# Design review: a nanobody against a Bacillales PRD domain-containing protein

Target, a PRD domain-containing protein from Bacillales: MDKIELDERLALLQETEVITDKAVTVTVRTFERLARLLAKEDIVQGEMLFTHLSSAITRLERGEEIVGPSPEVLQQVKAAGYSDRTECEIAFIEQQYGNPLPDEEKNYLHLHYATVFQLNEGK

Starting nanobody, numbered sequentially along the chain: QVQLVESGGGLVQAGGSLRLSCVVSGSVFNVYLLGWYRQAPGKQRELVAAIILGYLIIYVDSVKGRFTISKDNAKKTVYLQMNSLKPEDTADYFCNLELYDPRNLEVWGQGTQVTVSS

Here is the predicted structure of the unmutated complex.
Amino acid sequence: MDKIELDERLALLQETEVITDKAVTVTVRTFERLARLLAKEDIVQGEMLFTHLSSAITRLERGEEIVGPSPEVLQQVKAAGYSDRTECEIAFIEQQYGNPLPDEEKNYLHLHYATVFQLNEGK
Amino acid sequence: QVQLVESGGGLVQAGGSLRLSCVVSGSVFNVYLLGWYRQAPGKQRELVAAIILGYLIIYVDSVKGRFTISKDNAKKTVYLQMNSLKPEDTADYFCNLELYDPRNLEVWGQGTQVTVSS
Repeated sequence: MDKIELDERLALLQETEVITDKAVTVTVRTFERLARLLAKEDIVQGEMLFTHLSSAITRLERGEEIVGPSPEVLQQVKAAGYSDRTECEIAFIEQQYGNPLPDEEKNYLHLHYATVFQLNEGK
Repeated sequence: QVQLVESGGGLVQAGGSLRLSCVVSGSVFNVYLLGWYRQAPGKQRELVAAIILGYLIIYVDSVKGRFTISKDNAKKTVYLQMNSLKPEDTADYFCNLELYDPRNLEVWGQGTQVTVSS
């Protein structure tokens, strides 16, 4: 996913009120940060991460809750070695959003960021 | 409407190999996990291996280096290759899907028995 594809997807979701204006702003800034950190214009499997993030911010703005991933799965994902870097990205997202994220939402971001870091940094 | 059907279990001697298959039928959306769990008699069900978001592979420590999870998207099938089997691997093996919508639905197969003799 590159910036053009992201903007097109978010504009459609925003126009149909599937996501909020705040969700668009936070997601775009998060994409731009991650593209710089990876030194890439096209983030492999970025669609899943950034669609999820825009939905997560929208849930928060609408007072909607989600059940987190199973603790056993989360433990194994965090052991893959991306946990500290993912927390840095979560801190950036919280700063852009203006509020803390619930643990359930942060835990799904651990799944997404571990996958994206592994795919975009080579093996 | 989603069904998981496991196969490939059986009796094998210690040090042997088995390959489990799980065929996924029906329409599935919003899957974050596709994987294998096992349950030995008198024990809680435990994670064995999983594929997260279609890419990230995880294993529990007790099977690392011996078991390999893989998938064939064209056949809608997930596999568990089990090598260097030990008597402690004896269990019912279950295929599982987990979803990340608000319902957090899980789908389970019926299981396939693996018995490892000394």

All structures, and all verdicts on whether a mutation helped binding, were computed rather than measured.

## CDR2 and the target's helices

The first mutant carried p.Leu53Val. The binder's Leu53 lay against target Met48, Leu111, His112 and Thr115, and its backbone hydrogen-bonded to target Gln45. The predicted change in binding was a decrease. Valine lost Leu111 and the Gln45 bond, suggesting that it was too short for this site. Elsewhere, binder Tyr32 lost its hydrogen bond to target Ser70, and binder Asn104 left target Val67.

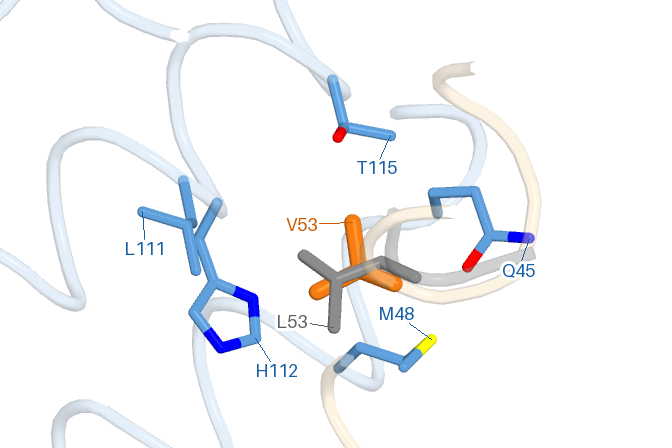
Mutation p.Leu53Val, with the old side chain gray, the new one orange, and target Gln45, Met48, Leu111, His112 and Thr115 blue. Each close-up shows one of several predicted models, with close polar atoms joined by dashes; the description keeps to bonds found in a majority of the models.

Mutation p.Ile58Lys replaced an isoleucine that touched target Val73 and Gln76. Per the model, it probably impaired recognition severely. The mutant could not be placed reliably on the target, so its contacts were unknown; a charge may have been poorly tolerated beside nonpolar Val73.

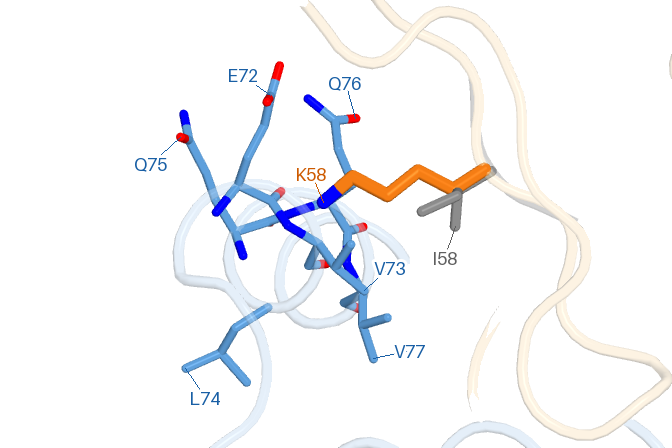
The p.Ile58Lys mutant laid onto the earlier design's pose, with target Glu72 through Val77.

In p.Leu56Met, the original leucine rested on target Val77. Introducing methionine was predicted to raise binding, and this mutant became the running best. Met56 kept Val77 and added target Ala114, although binder Asn104 lost target Val67. The longer, flexible chain probably bridged the two helical surfaces better.

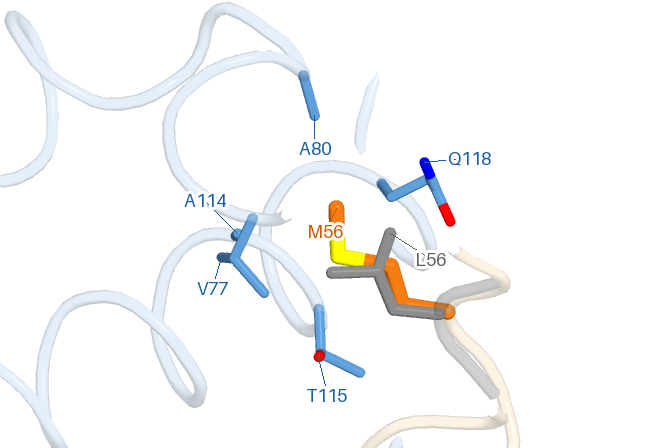
Mutation p.Leu56Met beside target Val77, Ala80, Ala114, Thr115 and Gln118.

Next, p.Tyr55Gly removed a ring that lay along target Thr115, Gln118 and Leu119. With glycine swapped in, the nanobody ended up a weaker predicted binder. Gly55 only grazed Gln118 and Leu119, while binder Met56 gained Thr115. Having no side chain at all may have cost nonpolar contact and loosened the loop.

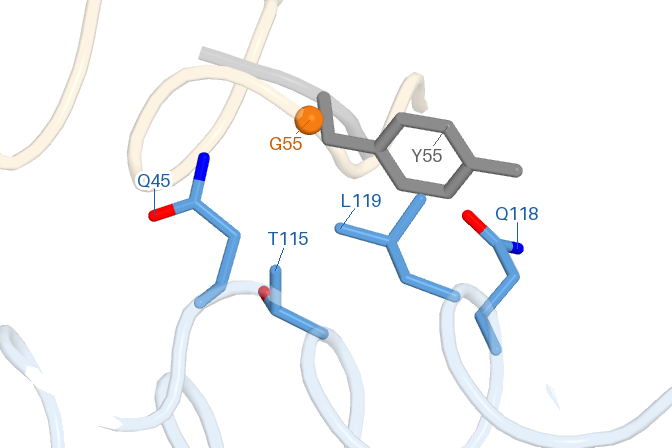
Mutation p.Tyr55Gly beside target Gln45, Thr115, Gln118 and Leu119.

Mutation p.Ile52Ser changed a residue in contact with target Leu111. In the model, this mutant seemed to bind far less strongly than the running best. No dependable binding geometry emerged, but a small polar side chain plausibly left a hydrophobic patch uncovered.

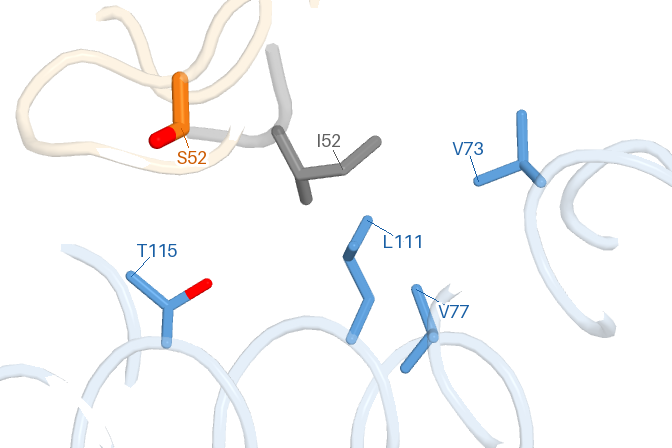
Mutation p.Ile52Ser with target Val73, Val77, Leu111 and Thr115.

## CDR1 and CDR3

In CDR1, p.Tyr32Phe removed the hydroxyl from a ring that met target Tyr108 and Leu111. The computed effect on binding was a decrease. Phenylalanine kept both partners, while binder Ile52 lost Leu111. The contacts did not fully explain this, since Tyr32's starting hydrogen bond to target Ser70 was already absent from the running best.

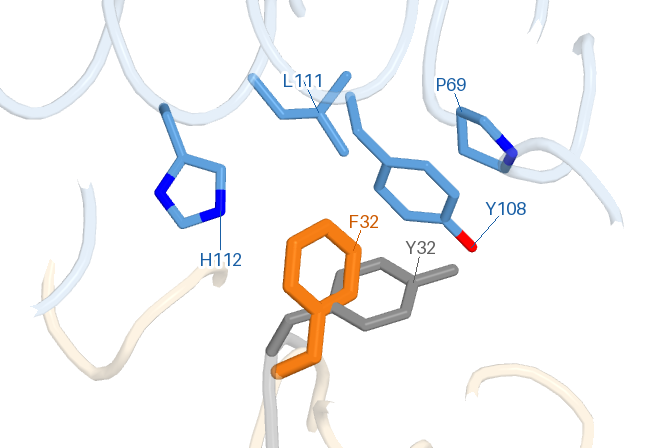
Mutation p.Tyr32Phe beside target Pro69, Tyr108, Leu111 and His112.

In CDR3, p.Asp101Gly replaced an aspartate with no lasting target contact. According to the model, it probably enhanced recognition, and it joined Met56 in the running best. Gly101 formed a backbone-to-backbone hydrogen bond with target Val67, perhaps because glycine let the loops approach more closely. This apparently outweighed the contacts lost by binder Leu53, Ile58 and Tyr100 with target Thr115, Val73 and His52, respectively.

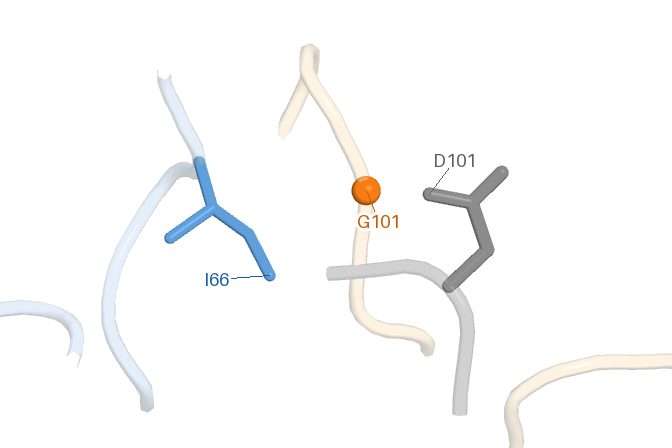
Mutation p.Asp101Gly beside target Ile66.

## The CDR2 tip

Mutation p.Leu53Val was then made in this background, where leucine touched target Met48, Leu111 and His112 and bonded to Gln45. Introducing it was expected to lower binding. Valine gained target Thr115 but lost Met48 and the Gln45 bond, consistent with insufficient reach. New contacts from binder Ile52 to target Val77 and binder Tyr100 to target His52 did not compensate.

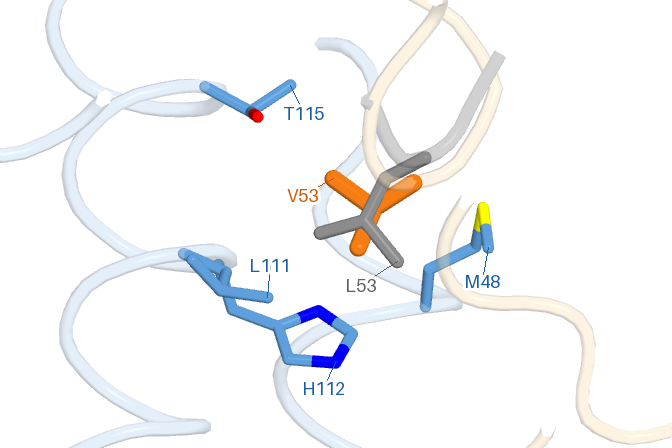
Mutation p.Leu53Val beside target Met48, Leu111, His112 and Thr115.

Mutation p.Tyr55Ala trimmed the tyrosine, then touching target Thr115 and Leu119, to a methyl group. The swap produced a stronger predicted binder and was carried forward. Ala55 held Leu119, and binder Leu53 regained Thr115. Taken with the glycine result, this suggested that a methyl supplied enough contact and backbone restraint, whereas the ring may have crowded its neighbors.

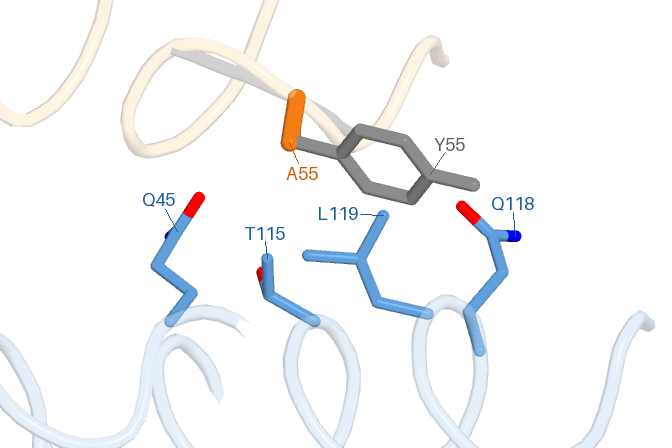
Mutation p.Tyr55Ala beside target Gln45, Thr115, Gln118 and Leu119.

With Ala55 in place, p.Leu53Val replaced a leucine that had all its starting contacts. The modelled mutant appeared to bind less strongly than the running best. Valine kept the bond to target Gln45 but lost Met48 and Leu111, and binder Ala55 left target Leu119. The losses differed among the valine mutants, but each suggested an incompletely filled site.

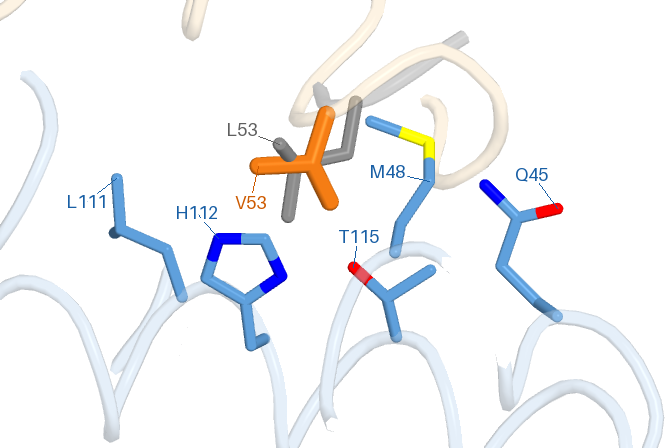
Mutation p.Leu53Val among target Gln45, Met48, Leu111, His112 and Thr115.

## The CDR1 side

Mutation p.Leu34Met altered a residue with no persistent target contact. The predicted change in binding was essentially none, and Leu34 stayed. Methionine did not engage the target either, which probably explained the indifference.

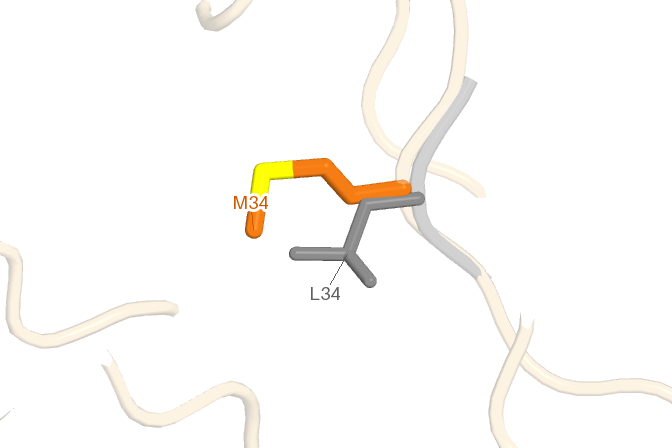
Mutation p.Leu34Met, with no target residue near enough to draw.

In p.Tyr32Val, the outgoing tyrosine touched target Pro69, Tyr108 and Leu111 and hydrogen-bonded to the Ser70 backbone. Per the model, valine probably impaired recognition. It retained only Tyr108, and binder Leu53 lost target Thr115, although binder Glu98 gained a bond to the Ser70 backbone. Valine presumably could not span a surface that suited both ring and hydroxyl.

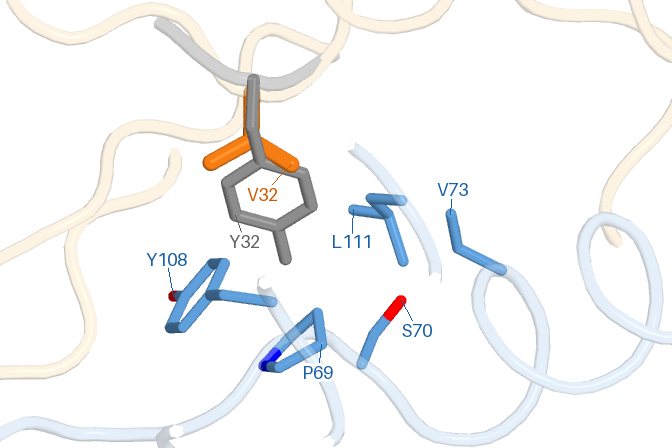
Mutation p.Tyr32Val beside target Pro69, Ser70, Val73, Tyr108 and Leu111.

## Around target Val67, Met48 and His52

Mutation p.Gly101Asp restored aspartate where glycine bonded to the backbone of target Val67. Introducing it was predicted to lower binding, so Gly101 stayed. Aspartate lost the bond and merely brushed Val67, supporting the inference that glycine allowed the backbones to pair.

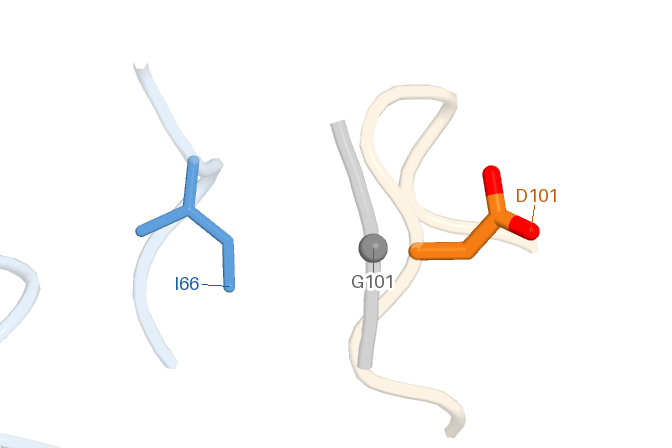
Mutation p.Gly101Asp beside target Ile66.

Mutation p.Leu53Ala shortened the CDR2 leucine seated among target Met48, Leu111, His112 and Thr115. With alanine swapped in, the nanobody came out weaker in predicted binding. The backbone bond to target Gln45 survived, but Met48 and Leu111 were lost, again pointing to a need for hydrophobic reach. Binder Ala55 gained Gln45, while binder Glu98 lost its bond to target Ser70.

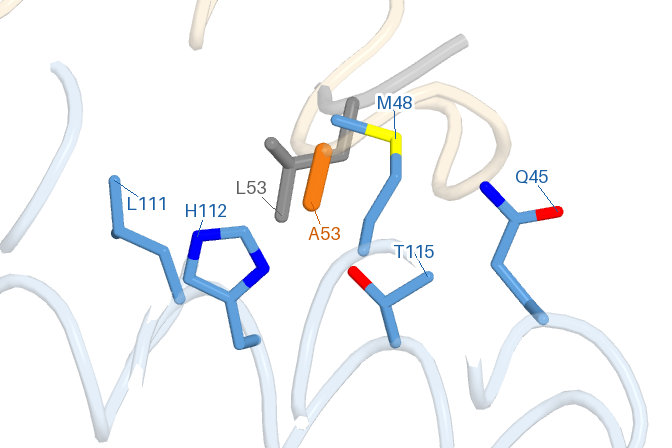
Mutation p.Leu53Ala beside target Gln45, Met48, Leu111, His112 and Thr115.

In CDR3, p.Tyr100Phe changed a ring lying against target His52, Ile66 and Tyr108. In the model, it seemed to bind about as strongly as the running best, and it was not adopted. Phenylalanine kept the same partners, so the hydroxyl appeared dispensable.

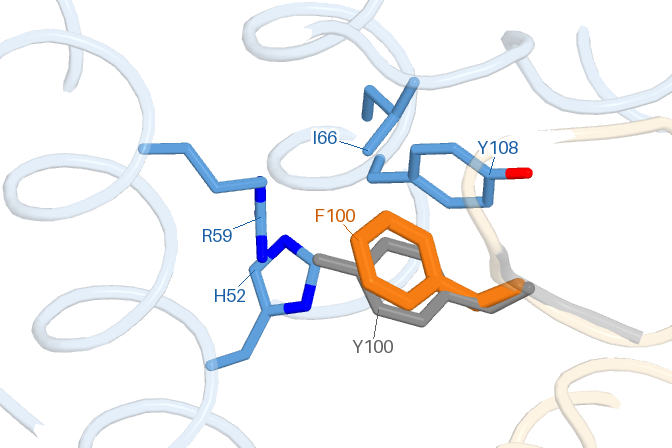
Mutation p.Tyr100Phe beside target His52, Arg59, Ile66 and Tyr108.

Mutation p.Tyr100Leu replaced that same ring, with the same target neighbors, by an aliphatic chain. Computed binding showed essentially no change, and Tyr100 stayed. Leucine lost target His52 but kept Ile66 and Tyr108, suggesting that nonpolar contact with those residues was sufficient.

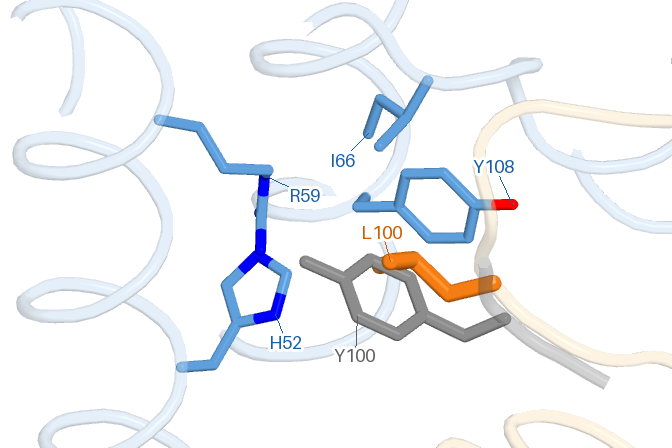
Mutation p.Tyr100Leu beside target His52, Arg59, Ile66 and Tyr108.

## The whole interface

The best design overall was p.Tyr55Ala/p.Leu56Met/p.Asp101Gly. It was predicted to bind far better than the starting nanobody, with a confidently modelled interface.

Final sequence: QVQLVESGGGLVQAGGSLRLSCVVSGSVFNVYLLGWYRQAPGKQRELVAAIILGAMIIYVDSVKGRFTISKDNAKKTVYLQMNSLKPEDTADYFCNLELYGPRNLEVWGQGTQVTVSS

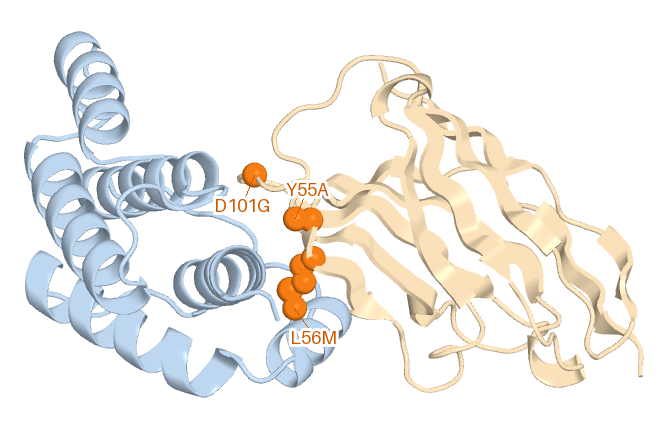
The final complex, with the target pale blue, the binder pale orange, and the side chains changed by p.Tyr55Ala/p.Leu56Met/p.Asp101Gly as orange spheres.

The predictions favored a hydrophobic CDR2 fitted to the target's helices: Ile52 against target Val77 and Leu111, Leu53 reaching target Met48 and Leu111, and Met56 spanning target Val77, Ala114 and Thr115. Beside target Leu119, binder position 55 did better with alanine than with tyrosine or glycine.

Along the target's loop, they favored binder Tyr32, hydroxyl included, near Pro69 and Ser70, and binder Gly101 for backbone pairing with Val67. Binder position 100 accepted tyrosine, phenylalanine or leucine, and position 34 leucine or methionine. Binder Leu33, Leu47 and Glu98 also contacted the target but were never varied.

The predictions argued most strongly against serine at binder position 52 and lysine at 58, where isoleucine served far better. They also disfavored shortening Leu53, replacing Tyr32 with phenylalanine or valine, and returning aspartate to position 101.